Engineer: The target is a response regulator transcription factor from Chloroflexota, possibly just one domain of it: MAKILIVDDDVHVTTLLKRFLSSEGYEVTAINQSSKAIQTANSIQPDLIILDLMMPQPDGFKVCRMLREDPNYTKTPILIITALDDSNSRANVFGANDYLTKPFNLDELVARISALLDA

The starting minibinder is: GAAERLARFKRLLRIMRDRLLEEAPLTAEPGRWERETERFINASLSAYLSTDDPGEANRRATEDFLALWRRISRAAEEAAQ

Here is the predicted structure of the unmutated complex.
Amino acid sequence: MAKILIVDDDVHVTTLLKRFLSSEGYEVTAINQSSKAIQTANSIQPDLIILDLMMPQPDGFKVCRMLREDPNYTKTPILIITALDDSNSRANVFGANDYLTKPFNLDELVARISALLDA
Amino acid sequence: GAAERLARFKRLLRIMRDRLLEEAPLTAEPGRWERETERFINASLSAYLSTDDPGEANRRATEDFLALWRRISRAAEEAAQ
């Protein structure tokens, strides 16, 4: 059972995603404090990280960089979720593997997770 | 295919329904949030079934869910005062 870590300061988003992805067969840990992202990743050893960009410091750009600077997470898939609807998204530049714009198409979310885990 | 996507959408709607009903306060107008929840669920399924763009219907259902849930959460906080 693949392990997913969700980092997003919006409790409504993390609650929905945790319940939905658990119903899809994933083991899901969700946190609302971005400052706990690395510590939580070390504890659960996720197979994929879903990361919001627009959070209180450290923001998602910083968290993504911190993960990629950690040798344990250089290859772990990171899926960005964001309200930033920018075709030149900075997520594509900072070592993230894919992105999805809020509000979610949850069929698309499942498809992207599956593709990242199979790669 | 389309049948698998519909089944997943129905499962999503059940998750949404259950969460909204868990949050709904009992001390305001009896049954109000249950009725609003069922209206949201029925409208979302109807839109999904009638659309040429089921991905957009899925996205809209998620957006409407979060908006309704925030309204219910606010009502529950007010009822607790």
């Amino acid at each position: 059972m693949a392990k997913i870590l969700i980092v997003d300061d919006d409790v409504h988003v993390t609650t929905l995603l945790k319940r939905f992805l658990s119903s899809e067969g994933y083991e899901v840990t969700a946190i609302n404090q971005s400052s706990k992202a690395i510590q939580t990743a070390n504890s659960i050893q996720p197979d994929l990280i879903i990361l919001d960009l627009m959070m209180p410091q450290p923001d998602g750009f910083k968290v993504c960089r911190m993960l990629r600077e950690d040798p344990n997470y250089t290859k772990t898939p990171i899926l960005i979720i964001t309200a930033l609807d920018d075709s030149n998204s900075r997520a594509n530049v900072f070592g993230a593997n894919d992105y999805l714009t809020k509000p979610f198409n949850l069929d698309e979310l499942v498809a992207r997770i599956s593709a990242l885990l199979d790669a | 295919g389309a049948a698998e996507r519909l089944a997943r959408f129905k499962r999503l709607l059940r998750i949404m329904r259950d969460r909204l009903l868990e949050e709904a306060p009992l001390t305001a107008e009896p049954g109000r949030w249950e009725r609003e929840t069922e209206r949201f669920i029925n409208a979302s399924l109807s839109a999904y079934l009638s659309t040429d763009d089921p991905g957009e219907a899925n996205r809209r259902a998620t957006e409407d869910f979060l908006a309704l849930w925030r309204r219910i959460s606010r009502a529950a906080e007010e009822a607790a005062q």

Which site are we discussing?

Analyst: A surface formed by the target's helical residues His12, Val13, Thr15, Leu16, Arg19, Phe20, Ser23, Glu24, Leu106, Asp107 and Val110, plus loop residues Asp10, Pro103, Phe104 and Asn105. All structures and effects on binding here are computed, not measured. Each mutant is compared with the baseline, the best design so far. The starting binder has no reliable pose, so its contacts are unknown.

Engineer: If we introduce I15K in the binder's first helix, should we expect improvement?

Analyst: No, expect a decline. The pose remains unresolved, so no contacts explain it.

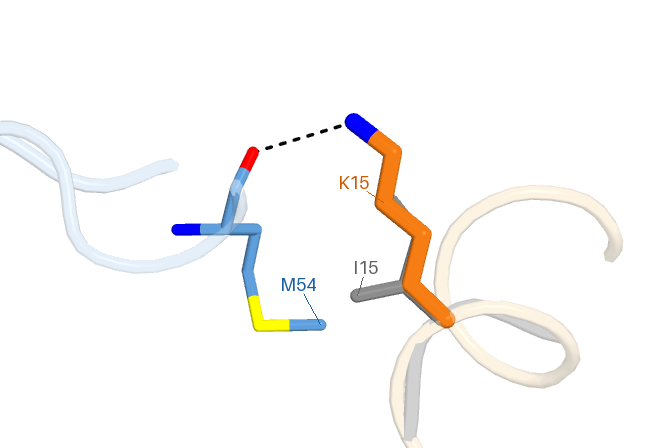
I15K near target Met54, with the old binder overlaid on the new pose, the old side chain gray, the new orange and target residues blue. Only one of the repeated predictions is pictured each time, with dashes for its possible hydrogen bonds; some don't hold up in repeat predictions, and the text doesn't count them.

Engineer: Is the interaction likely to be reinforced by F65R, in the third helix?

Analyst: No, likely undermined. Again no dependable pose emerges. Replacing an aromatic ring with a charge may remove useful nonpolar surface.

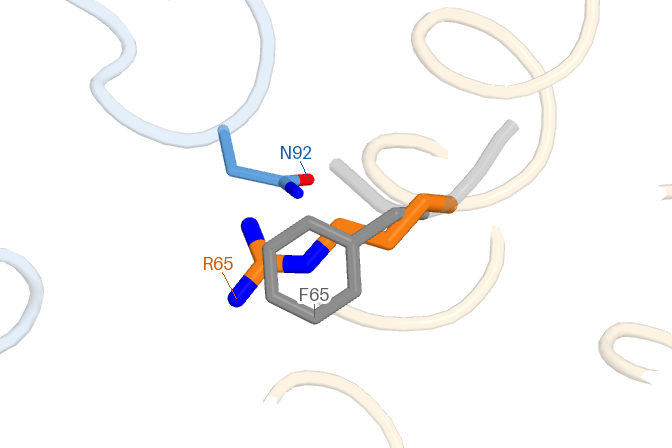
F65R near target Asn92, with the old binder overlaid on the new pose.

Engineer: What is the expected effect of E22R, in the first helix?

Analyst: It is expected to diminish binding. The charge is reversed, but the placement stays too uncertain to say why that matters.

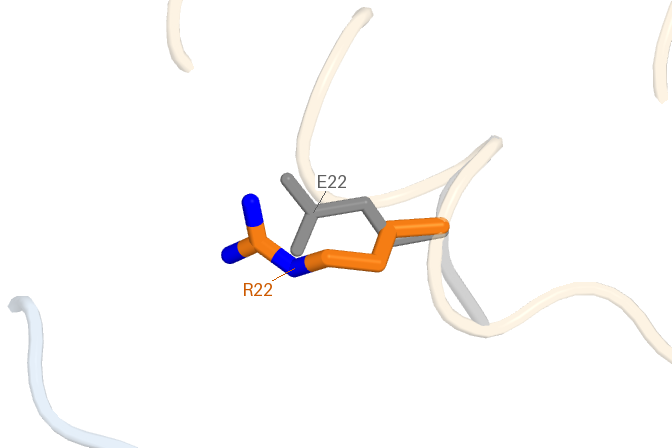
E22R, with the old binder overlaid on the new pose and no target residue nearby.

Engineer: Should we expect L66M, in the third helix, to help?

Analyst: No, expect no meaningful change. Met66 does settle against the target's His12, Val13 and Leu16, which plausibly suit a flexible nonpolar chain, but we keep leucine.

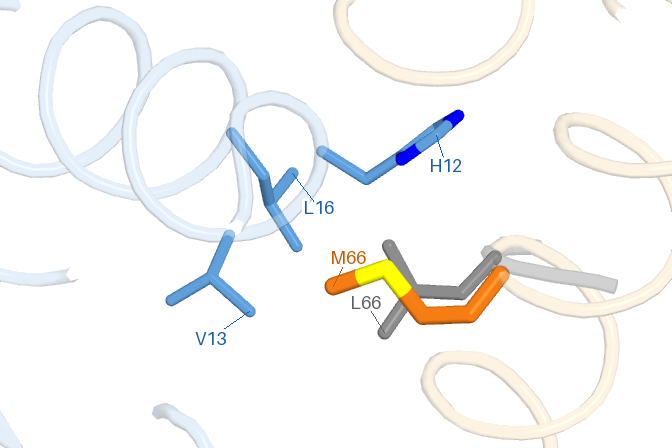
L66M with target His12, Val13 and Leu16.

Engineer: Is L12K/E22T, both in the first helix, likely to reinforce the interaction?

Analyst: No, likely to undermine it. There is no trustworthy pose, and the two effects cannot be separated.

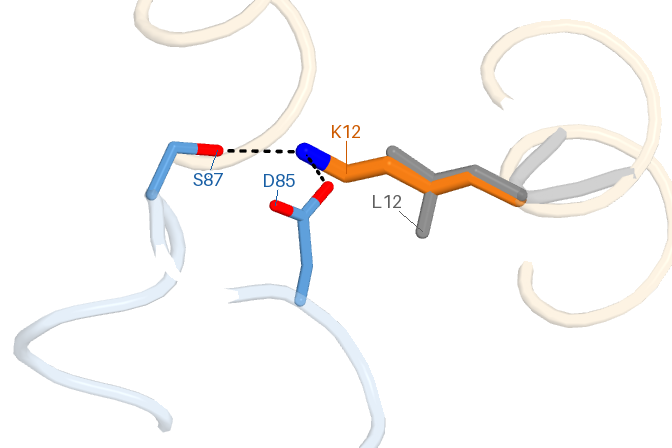
L12K near target Asp85 and Ser87, with the old binder overlaid on the new pose.

Engineer: What should W69F, in the third helix, do to binding?

Analyst: It is expected to enhance it. The binder now has a defined pose, with Phe69 against the target's His12 and Thr15. The smaller ring probably fits that helix surface more easily. W69F enters the baseline.

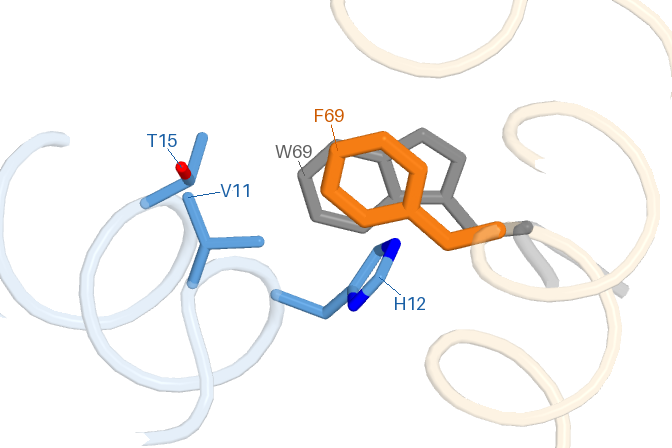
W69F with target Val11, His12 and Thr15.

Engineer: In that pose, binder Ile15 rests on the target's Arg19 and Phe20, and binder Leu66 on His12 and Val13. Should we expect improvement from I15Q/L66W?

Analyst: No, expect a steep decline. The pose is lost. Glutamine may be too polar for its patch, or tryptophan too bulky for its own.

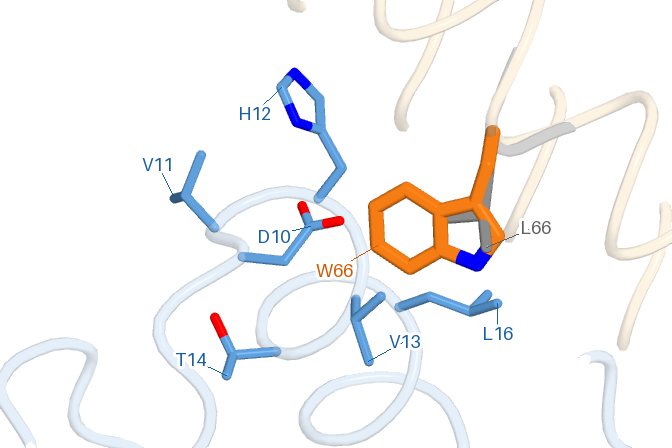
L66W overlaid on the earlier pose, near target His12, Val13 and Leu16.

Engineer: Binder Arg8, in the first helix, lies against target Phe20 and Glu24 and forms salt bridges with Glu24 and Asp107. Is R8K/L66G likely to reinforce the interaction?

Analyst: No, likely to undermine it badly, with no stable placement. Lysine keeps the charge, while glycine removes Leu66's packing and tends to loosen helices. That makes glycine a suspect, though neither mutation is isolated.

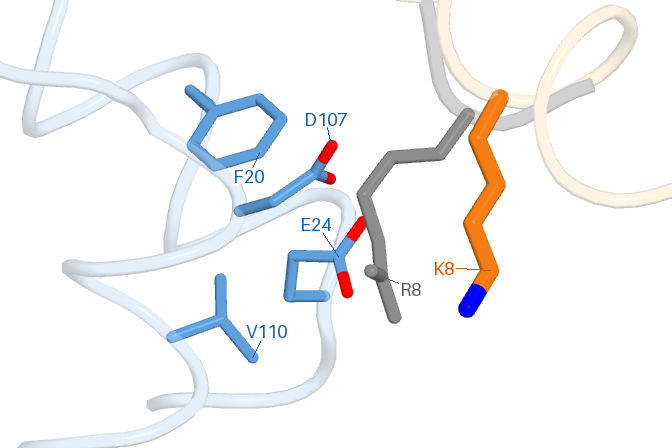
R8K overlaid on the earlier pose, near target Phe20, Glu24 and Asp107.

Engineer: Binder Phe65 covers target Leu16. What is the expected effect of R8V/F65D, which also replaces that bridging arginine?

Analyst: Much weaker predicted binding, and no clear pose. A charge beside Leu16 is probably costly, consistent with F65R, but losing Arg8 could contribute.

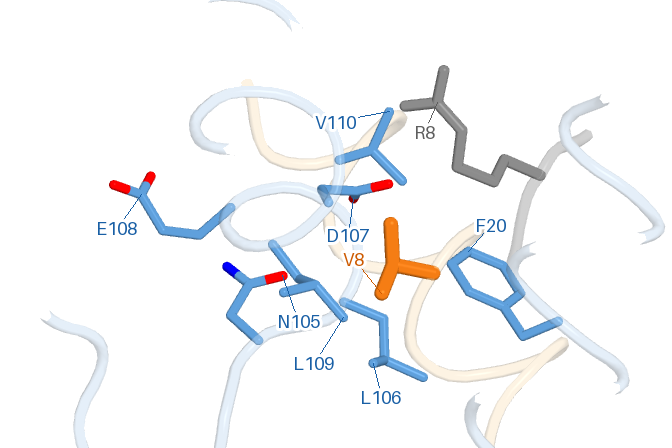
R8V overlaid on the earlier pose, near target Phe20, Leu106 and Asp107.

Engineer: Binder Glu34, in the second helix, has no persistent target contact. If we introduce E34R, should we expect improvement?

Analyst: Yes, improvement is expected. Arg34 has no lasting contact either, so the interface doesn't explain it. An effect on the binder's fold or overall charge is possible. E34R is carried forward.

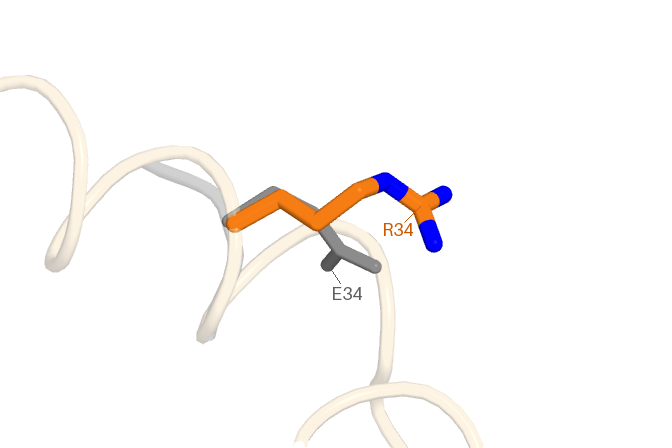
E34R, with no target residue close enough to show.

Engineer: Binder Thr62, in the third helix, only grazes the target's Leu16, Phe104 and Leu106. Is T62V likely to reinforce the interaction?

Analyst: Yes, likely reinforced. Val62 nestles against Phe104 and Leu106. Swapping a hydroxyl for a methyl keeps the shape and presumably suits these nonpolar neighbours better. T62V joins the baseline.

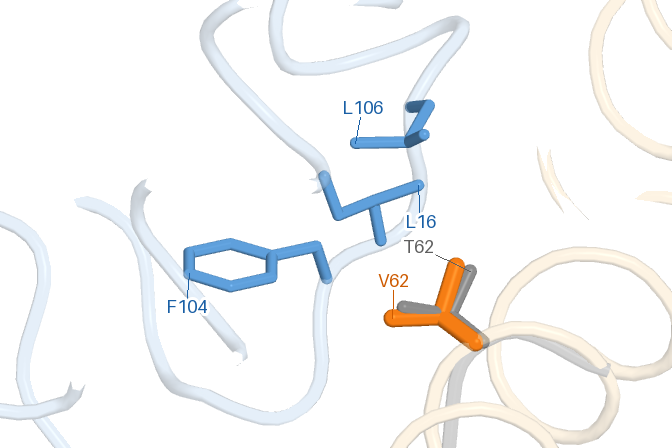
T62V with target Leu16, Phe104 and Leu106.

Engineer: Binder Arg8 still bridges the target's Glu24 and Asp107, and Ile15 contacts its Arg19 and Phe20. What should R8E/I15L do?

Analyst: It is expected to diminish binding sharply, and the pose dissolves. Glutamate would face two acidic residues, so repulsion is plausible, although leucine's different branching may also matter.

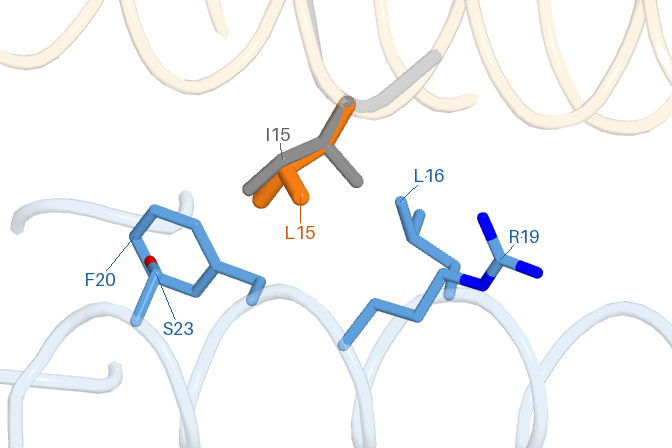
I15L overlaid on the earlier pose, near target Leu16, Arg19, Phe20 and Ser23.

Engineer: Binder Arg11, in the first helix, forms a salt bridge with target Glu24. Should we expect R11A to improve things?

Analyst: No, expect a large decline. Ala11 makes no consistent contact, and is probably too short and nonpolar to engage this polar edge.

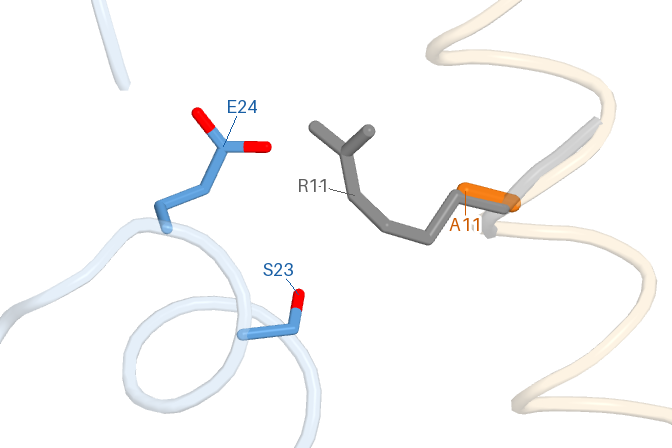
R11A with target Ser23 and Glu24.

Engineer: Binder Asn58, in the third helix, touches target Asn105 and hydrogen-bonds to the backbone of Leu106. Binder Leu66 still meets His12 and Val13. Is N58L/L66I likely to reinforce the interaction?

Analyst: No, likely to undermine it severely, leaving no credible pose. Leucine's side chain cannot make that hydrogen bond, and isoleucine changes the packing shape. Either could be responsible.

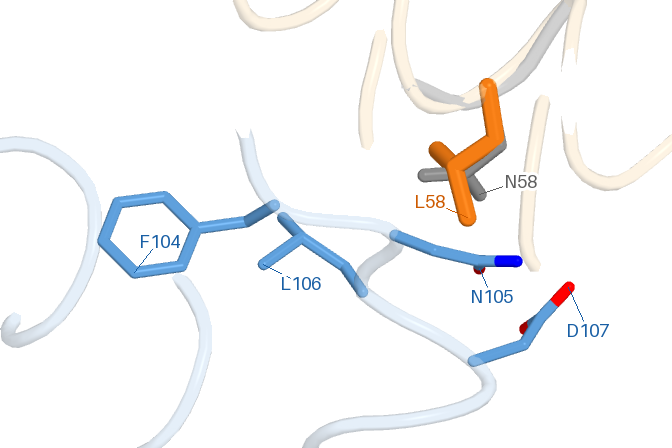
N58L overlaid on the earlier pose, near target Phe104, Asn105 and Leu106.

Engineer: The binder's Arg19, in the first helix, presses on the target's Thr15 and Arg19, putting two positive charges together. Binder Glu63, in the third, touches target Pro103. What is the expected effect of R19I/E63W?

Analyst: It is expected to enhance binding greatly. Ile19 packs against the target's Thr15, Leu16 and Arg19, and Trp63 lies on Pro103. Relieved repulsion and an aromatic ring over proline could both help, but their shares are unknown. Both enter the baseline.

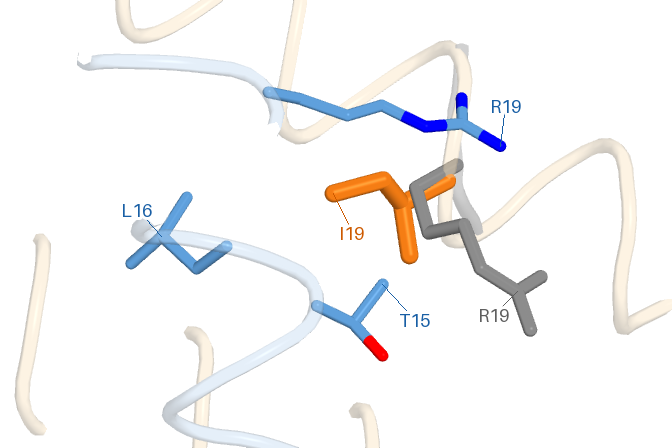
R19I with target Thr15, Leu16 and Arg19.

Engineer: Binder Leu12 sits on target Phe20 and Leu106, and Arg8 retains its salt bridges. Should we expect improvement from R8P/L12Y?

Analyst: No, expect no meaningful change. Pro8 merely brushes target Asp107, while Tyr12 keeps leucine's partners and adds packing and a hydrogen bond with Asp107. Binder Asn58 gains a hydrogen bond to Asn105, and binder Met16 loses contact with target Leu16. The gains may offset the losses, so Arg8 seems dispensable in this setting. The baseline stands.

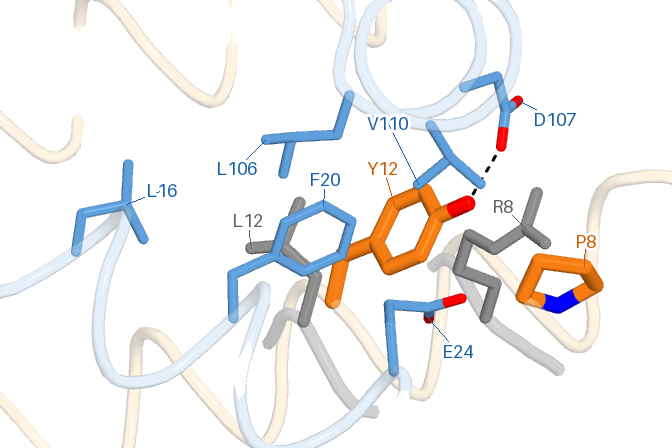
R8P/L12Y with target Phe20, Glu24, Leu106 and Asp107.

Engineer: Binder Asp18, in the first helix, just skims target Arg19, and Phe69 contacts His12 and Thr15. Is D18E/F69L likely to reinforce the interaction?

Analyst: No, likely to leave it as is. Glu18 stays marginal, Leu69 keeps only His12, and binder Ser73 loses its packing and hydrogen bond with His12. A ring at position 69 appears optional here, but we adopt neither mutation.

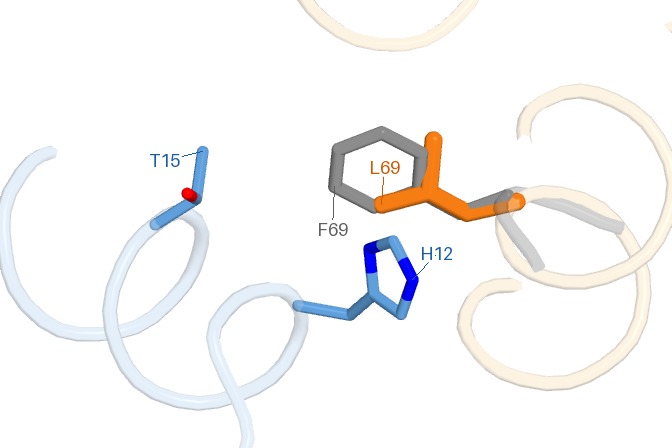
F69L with target His12 and Thr15.

Engineer: Binder Gly55, in the third helix, hardly reaches target Asn105. What should G55E do?

Analyst: It is expected to have no real effect. Glu55 is equally peripheral, which probably explains the tolerance. Glycine stays.

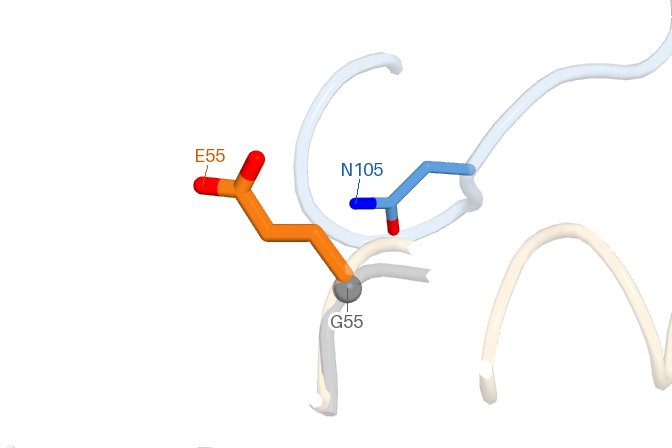
G55E with target Asn105.

Engineer: Binder Arg11 still pairs with target Glu24. If we introduce R11H, should we expect improvement?

Analyst: No, expect no meaningful change. His11 hydrogen-bonds to target Ser23 instead, and binder Arg8 slips off Phe20. Alongside R11A, on an earlier baseline, this suggests that a polar contact matters more than that particular salt bridge. Arginine stays.

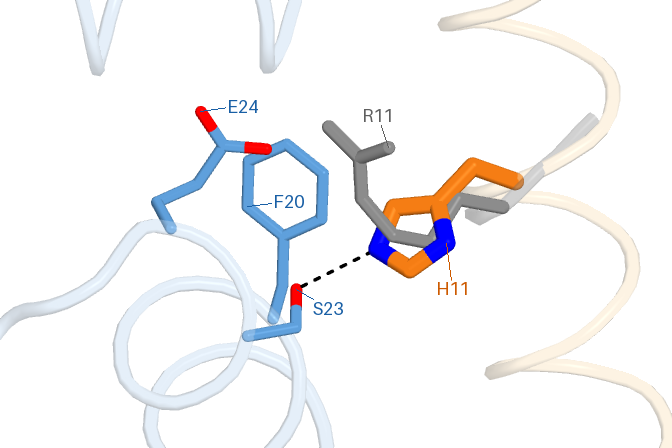
R11H with target Phe20, Ser23 and Glu24.

Engineer: Which design is best overall?

Analyst: The one carrying R19I/E34R/T62V/E63W/W69F, predicted to bind far better than the start, with a confident interface: GAAERLARFKRLLRIMRDILLEEAPLTAEPGRWRRETERFINASLSAYLSTDDPGEANRRAVWDFLALFRRISRAAEEAAQ

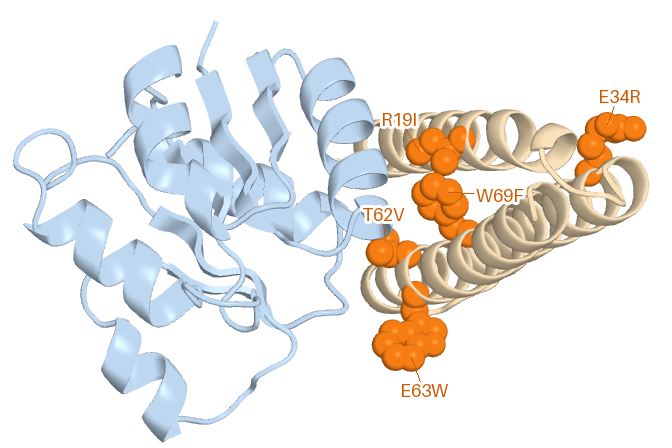
The final complex, with the target pale blue, the binder pale orange and side chains that differ from the start as orange spheres.

Engineer: So what does this target want from a binder?

Analyst: The predictions favor nonpolar packing from the first and third helices. Binder Leu12, Ile15, Met16, Ile19, Val62 and Phe65 cover the patch around the target's Leu16, Phe20 and Leu106. Leu66 and Phe69 lie by its His12, and Trp63 on its Pro103. Valine is preferred to threonine at binder position 62, and phenylalanine to tryptophan at 69. Arginine at 34 is favored for unclear reasons.

Polar partners line the rim. Binder Arg8 and Arg11 meet target Glu24, with Arg8 also reaching Asp107. Binder Glu22 pairs with target Arg19, Arg70 with Asp10, Ser73 with His12, and Asn58 with the Leu106 backbone. Some of these contacts appear exchangeable when another replaces them.

The predictions argue against charges at binder positions 15 and 65, arginine at 22 and alanine at 11. More tentatively, since the evidence comes from paired mutations, avoid facing like charges, losing the hydrogen bond at 58, or reshaping Leu66 into glycine, isoleucine or tryptophan.